# Variants of a nanobody against a bacterial carboxymuconolactone decarboxylase-like domain-containing protein

Target sequence: MNQPSARHERGEAIFKEVFGREPRPGSYPEFLEITVDHLFGEIWARPHLSVEERELVALTAVALARTDWELRGHIGAALNLGMSREKVVEVIIQLAYYGGWPVANNGLRVAQEVFAELDNASGKDADDDK

Starting nanobody, numbered sequentially along the chain: EVQVVESGGGLVQPGGSLRLSCAASGFTANNFILGMAWYRQAPGNQHERVAIILIGNKTKYRDSVKGRFTISRDNAKNTGYLQMNSLKSEDTAVYYCATTVLLIYSPEKSKAYWGQGTQVTVSS

Co-folded model of the target and the binder:
Amino acid sequence: MNQPSARHERGEAIFKEVFGREPRPGSYPEFLEITVDHLFGEIWARPHLSVEERELVALTAVALARTDWELRGHIGAALNLGMSREKVVEVIIQLAYYGGWPVANNGLRVAQEVFAELDNASGKDADDDK
Amino acid sequence: EVQVVESGGGLVQPGGSLRLSCAASGFTANNFILGMAWYRQAPGNQHERVAIILIGNKTKYRDSVKGRFTISRDNAKNTGYLQMNSLKSEDTAVYYCATTVLLIYSPEKSKAYWGQGTQVTVSS
């Protein structure tokens, strides 16, 4: 009988905290299982870095790698965890000095696209604009 | 495809309480919820936004419900809630949930999904 492991349950809980949704299978369900069990259930569950701090590390990595799909996802995750837009932008600005201006320009473009969608979602009532 | 379903409406006396639920389902790995909002429409009126909870849990309320209504969400269940206390006859309306989703891998960068509505009636 296959019961979810404590590691798996912990990984699902952390995933939901970070992304605000259930983990869902993509093209490679075994890789999703590795992601949930190992990345989130073991690494993200370790002490000494908060979930927010671990998201900053992940955000940095995908911005440097210029994997724009994942960058959009991790900007969404940062916002979900309550990070300000200014904090997200600041991470990317610093990467101009460690990864080059093209990395920062690309990261800022992707961030502004996500922020624009958030503004569209929020901006139907002027009284709610804060 | 993302589906949004409201529940929890009904008939209640003035001063009563109801809790509306907004269940969002059908997400792919490509989606984030940017916001869940509650709108209401009484006969002859336009839709008006009652409350919104945004990604990162920032909330906003229409002045007429502030202090009486509380919006919340449960990330583990992709479900939003509107707790309505101290209900008044003027709160009578069909209540709609709108969930706005960031679409990571789409030319349509975000999309709003609406439920079919749940009736709230406040009457003696």

All structures and binding changes here are computed predictions, not laboratory measurements.

## CDR2 and CDR3 along the target's helices

Q: What does L54Q/S110H, in the nanobody's CDR2 and CDR3, do to the starting design?

A: It brings a large predicted loss, so the start remains the current lead. Binder L54 originally rests against target S122, and binder S110 against target E117. The variant cannot be placed reliably, leaving its contacts unknown. Glutamine makes a nonpolar contact polar and histidine adds bulk, so either could be responsible.

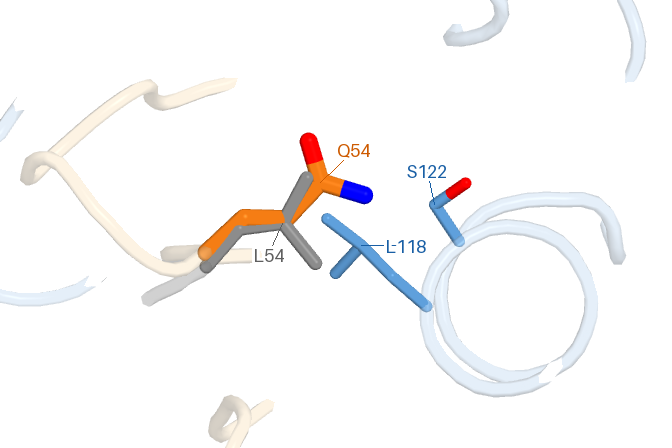
L54Q near target L118 and S122, overlaid on the earlier pose, with the old side chain gray, the new one orange and target residues blue. These views use one predicted model apiece and draw its polar contacts as dashes; the text goes by what most predictions agree on, which may be fewer bonds.

Q: How does the design carrying I55V/Y105R fare?

A: The pair is predicted to be harmful and is dropped. In the current lead, CDR2 residue I55 lies against target L79, N80 and L118, while CDR3 residue Y105 meets target W69. Valine is one carbon smaller and may fill its patch less well, and arginine replaces an aromatic ring with a charged chain. With two edits and no dependable pose, neither can be singled out.

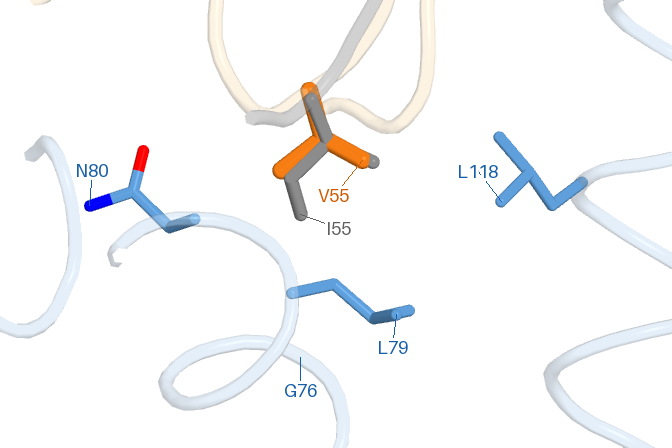
I55V beside target G76, L79, N80 and L118.

Q: What happens with G56L/I104W, which enlarges a residue in each of these loops?

A: The predicted loss is large, and the current lead stays. Binder G56 only grazes target L79, N80 and G82, while binder I104 sits against target W69 and G73. No trustworthy pose emerges for the variant. Tryptophan may be too big for the isoleucine's place, or leucine may disturb CDR2.

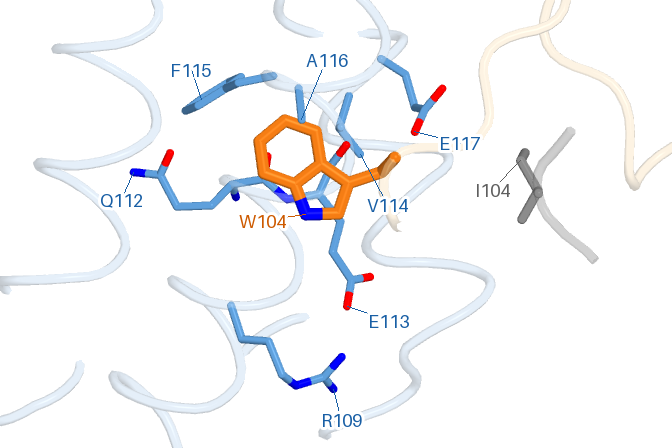
I104W overlaid on the earlier pose, with target R109 and Q112 through E117.

Q: What follows from replacing two binder lysines with K60Y/K109H?

A: A predicted loss follows, and both lysines stay. K60 in CDR2 only brushes target D128, as K109 in CDR3 does target E117, and the variant's placement is uncertain. Such faint contacts explain little, though removing positive charges near acidic residues could reduce longer-range attraction.

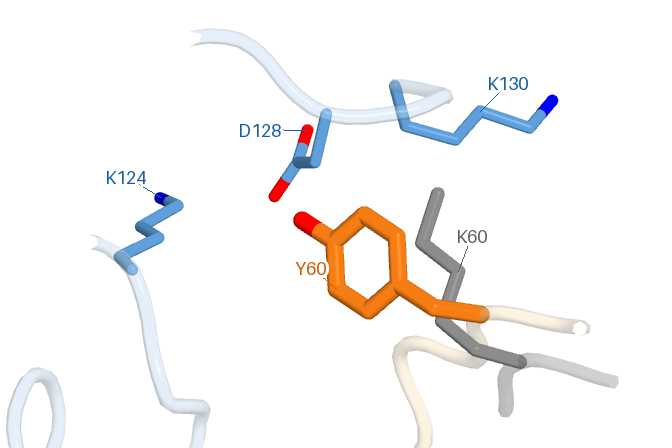
K60Y with target K124, D128 and K130.

Q: How does Y105W/S110N, entirely within CDR3, compare with the current lead?

A: It is predicted to be very harmful and is set aside. Both edits enlarge side chains that already touch the target, binder Y105 at target W69 and binder S110 at target E117. Crowding is plausible, but there is no reliable structure to confirm it.

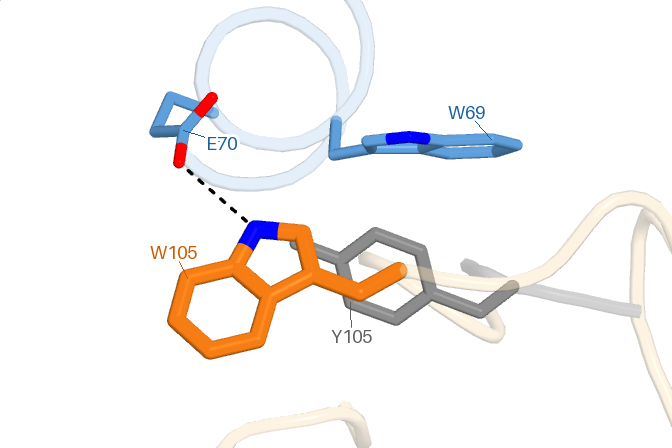
Y105W next to target W69 and E70.

Q: What is the effect of K60R in CDR2 together with L102E in CDR3?

A: K60R/L102E gives a large predicted loss and is not kept. Binder L102 lies against target R72 and V114, whereas binder K60 hardly reaches target D128. Arginine preserves the charge at 60, so suspicion falls on glutamate, which is costly to bury against a valine even with an arginine nearby. This remains an inference, since the new contacts are unresolved.

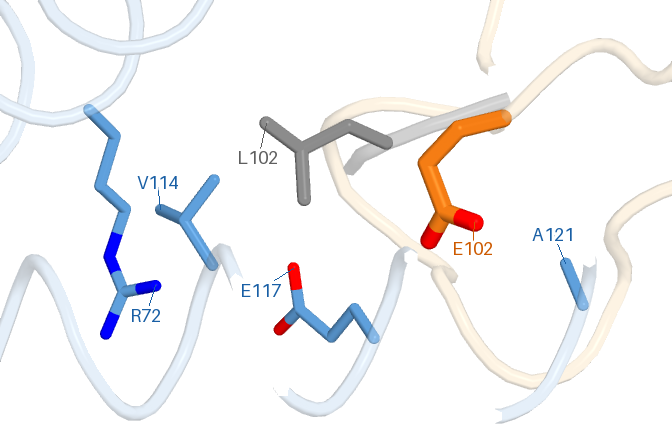
L102E among target R72, V114, E117 and A121.

## CDR1 position 34 and the neighboring loops

Q: What does L34I/L54M do, given that both positions remain hydrophobic?

A: It is predicted to be strongly harmful, so both leucines stay. Binder L34 nestles against target E117 and L118, and binder L54 meets target S122 on the same helix. The variant finds no convincing pose. Isoleucine branches closer to the backbone and methionine is longer and more flexible, suggesting that shape matters at one or both sites.

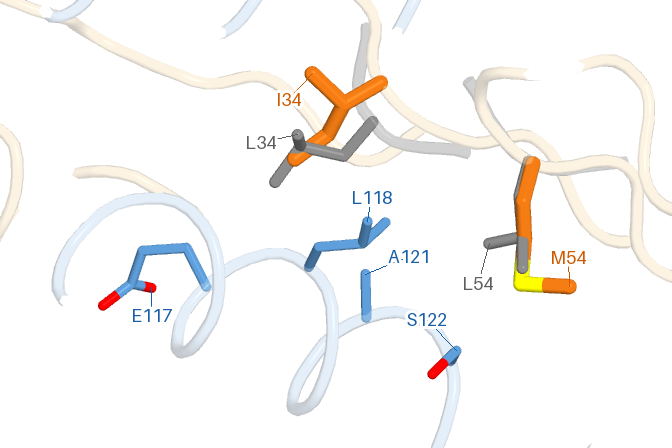
L34I/L54M overlaid on the earlier pose, with target E117, L118, A121 and S122.

Q: How do the two aromatic rings of L34F/I104F fare?

A: They produce a large predicted loss and are discarded. Branched aliphatic side chains originally meet target E117 and L118 from binder position 34, and target W69 and G73 from binder position 104. A broad, rigid ring may fit either place poorly, although the variant's contacts cannot be assigned.

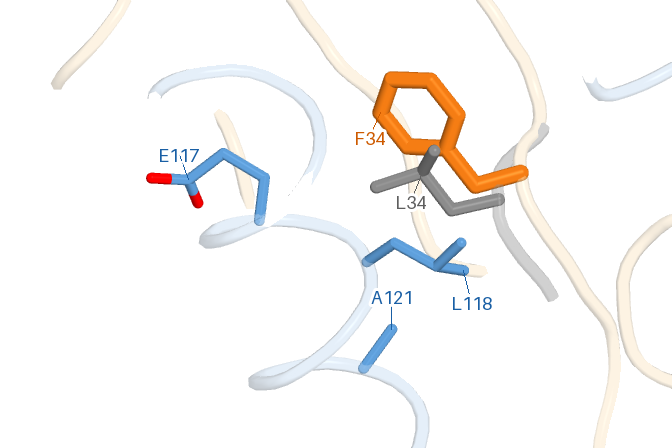
L34F overlaid on the earlier pose, near target E117, L118 and A121.

Q: What happens when L34V/Y105F makes two side chains smaller?

A: The design is predicted to be very harmful to binding, and the start is still the current lead. Valine may fall short of target E117 and L118, while phenylalanine removes the hydroxyl from the ring beside target W69. No reliable pose settles the matter. Every replacement of binder L34 accompanies a large loss, which suggests a preference for leucine, but each comes with a second edit.

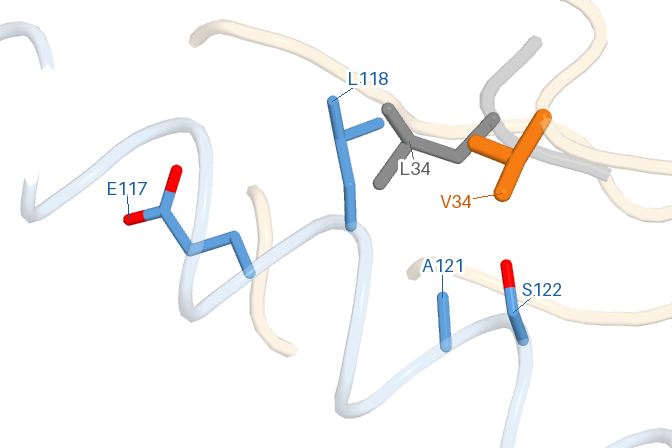
L34V facing target E117, L118, A121 and S122.

## The patches around target W69, R72 and N80

Q: What does the CDR3 pair L102M/S106F do?

A: It yields a predicted gain and becomes the current lead. Binder M102 keeps leucine's contacts with target R72 and V114 and also reaches target E117, perhaps through its longer, flexible chain. Binder S106 only skims target W69, and F106 makes no consistent contact. The visible change is at 102, but phenylalanine could act indirectly on loop shape, so neither edit earns sole credit.

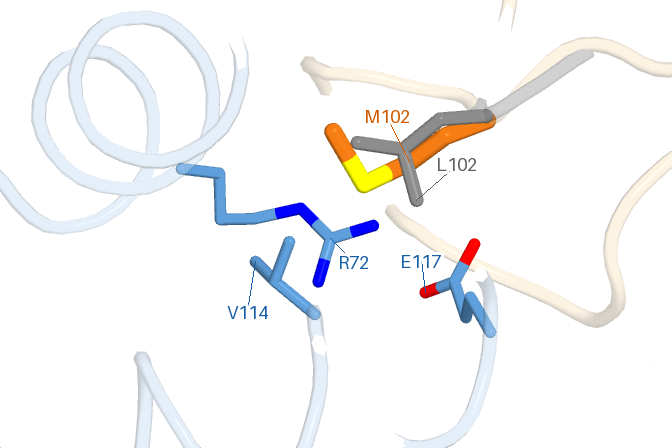
L102M with target R72, V114 and E117.

Q: How does adding I104L/Y105R in the same loop turn out?

A: It is predicted to be helpful, and both edits join the current lead. Binder I104 touches target W69 and R72. L104 keeps these, adds target G73 and forms a backbone hydrogen bond to target R72. Binder R105 lies against target W69 as tyrosine did, and arginine's flat, charged end is chemically suited to an aromatic ring.

Elsewhere, binder R49 gains a salt bridge to target D125, and binder R73 a hydrogen bond to the backbone of target G20. Y105R loses when paired with I55V, so its partner edit or the background probably matters.

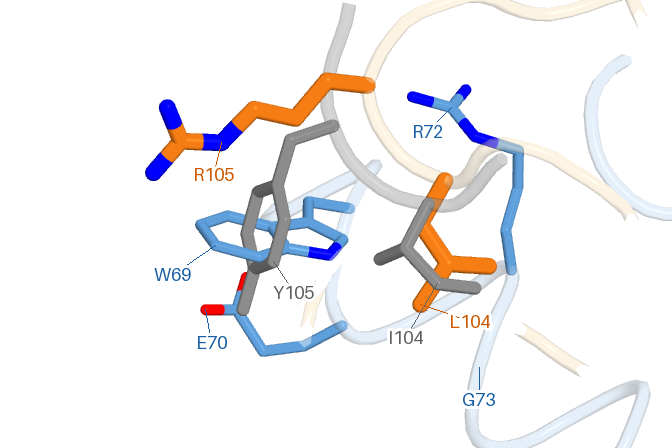
I104L/Y105R beside target W69, E70, R72 and G73.

Q: What comes of G56P/M102L, which puts proline in CDR2 and returns position 102 to leucine?

A: The result is a predicted gain, and this design becomes the current lead. Where binder G56 only grazes target L79 and N80, P56 settles against target N80 and G82. Proline may also stiffen the loop in a useful shape. Binder L102 keeps target V114 and E117 but gives up target R72, and binder S110 gains contact with target E117.

The recently gained bonds from binder R49 and R73 disappear, as does the contact of binder I55 with target L118, so these seem dispensable. Proline is a plausible source of the gain, but it is not tested alone.

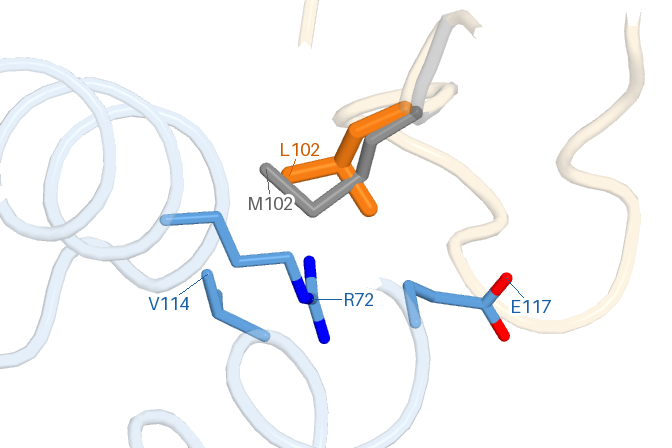
M102L near target R72, V114 and E117.

## CDR1 and the interface rim

Q: How does A29M/P107E, in CDR1 and CDR3, compare?

A: It is predicted to be harmful, leaving the current lead unchanged. Binder A29 faintly touches target R21 and W69, and M29 is similarly marginal near target R21, R24 and G26. Binder P107 rests on target R72, but E107 makes no lasting contact despite its complementary charge. Binder R49 also stops pressing against target D125, and new contacts from binder K109 and S110 to target E117 apparently do not compensate. The contacts leave the cause unclear.

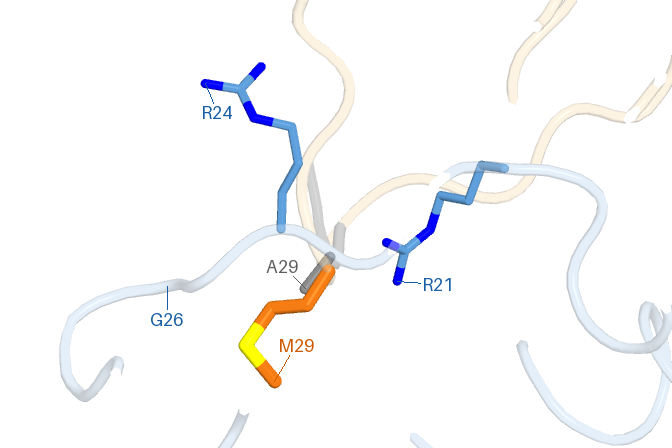
A29M with target R21, R24 and G26.

Q: What does F32Q/K58H, in CDR1 and CDR2, change?

A: It brings a predicted loss and is not carried forward. Binder F32 covers target F19, G76 and A77, whereas Q32 retains only G76. Binder H58 gains a hydrogen bond to target S122, where lysine has no stable contact. Binder P56 shifts from target N80 to L79 and M83, and binder N75 bonds to the backbone of target N80. Losing the ring from a nonpolar patch probably outweighs these additions.

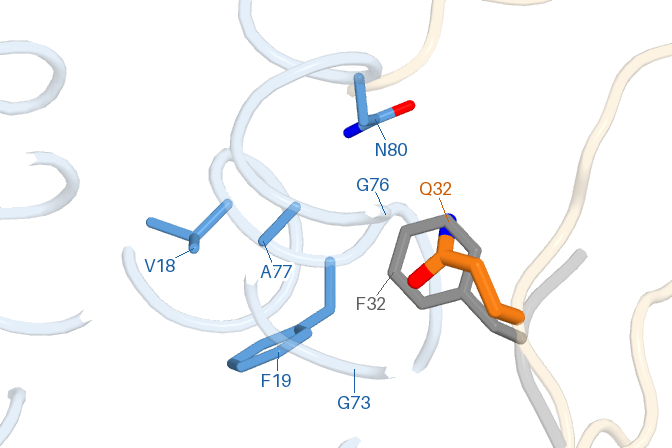
F32Q among target V18, F19, G73, G76, A77 and N80.

Q: What is the effect of Y61R/P107G, in CDR2 and CDR3?

A: The pair is predicted to be harmless, with about the same result as the current lead, which stays. Neither tyrosine nor arginine at binder position 61 steadily touches the target, and G107 gives up proline's contact with target R72. The backbone hydrogen bond to target R72 passes from binder L104 to L103, and L104 leaves target W69. Binder K109 and S110 gain contacts with target E117. CDR3 seems able to adjust, so losing proline alone is unlikely to explain the A29M/P107E result.

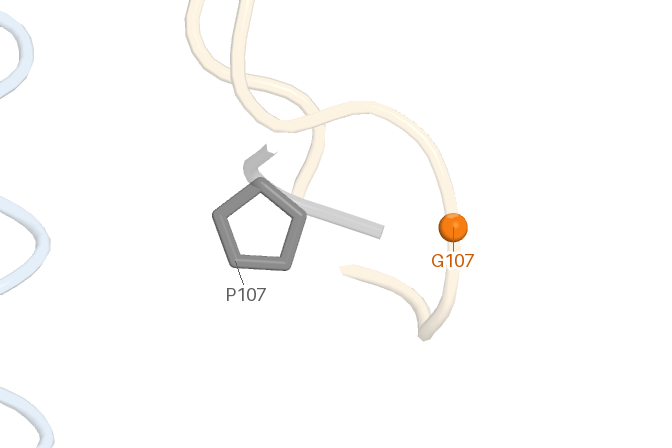
P107G with the old binder overlaid on the new pose and no target residue close enough to draw.

## The whole interface

The best design is the one produced by G56P/M102L. It differs from the start by G56P/I104L/Y105R/S106F and shows a large predicted gain, with a confidently modelled interface.

Final sequence: EVQVVESGGGLVQPGGSLRLSCAASGFTANNFILGMAWYRQAPGNQHERVAIILIPNKTKYRDSVKGRFTISRDNAKNTGYLQMNSLKSEDTAVYYCATTVLLLRFPEKSKAYWGQGTQVTVSS

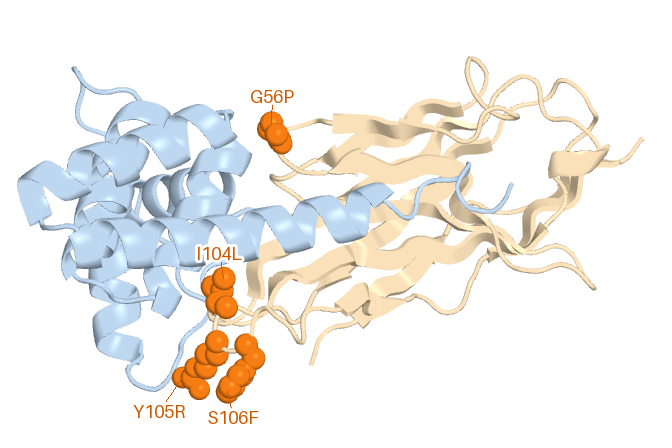
The final complex, with the target pale blue, the binder pale orange and side chains that differ from the start as orange spheres.

The predictions favor closely fitted, mostly nonpolar side chains along two target helices. On the helix carrying target W69 through N80, they favor binder L104 with R105, an aromatic F32 that also reaches target F19, and I55 with P56. Binder N30 adds a hydrogen bond to target W69.

On the helix carrying target V114 through S122, they favor leucine at binder positions 34 and 54, leucine or methionine at 102, and a small serine at 110. Binder T100 touches target A121, while binder R49 and K60 supply hydrogen bonds around target S122. Binder F106 has no established role, and positions 61 and 107 tolerate at least Y61R/P107G.

Because edits come in pairs, the cautions are provisional. The predictions disfavor polar replacements at binder positions 32 and 54, negative charge at 102, aromatic bulk at 104, larger residues at 110, and reshaping L34, even with another hydrophobic side chain.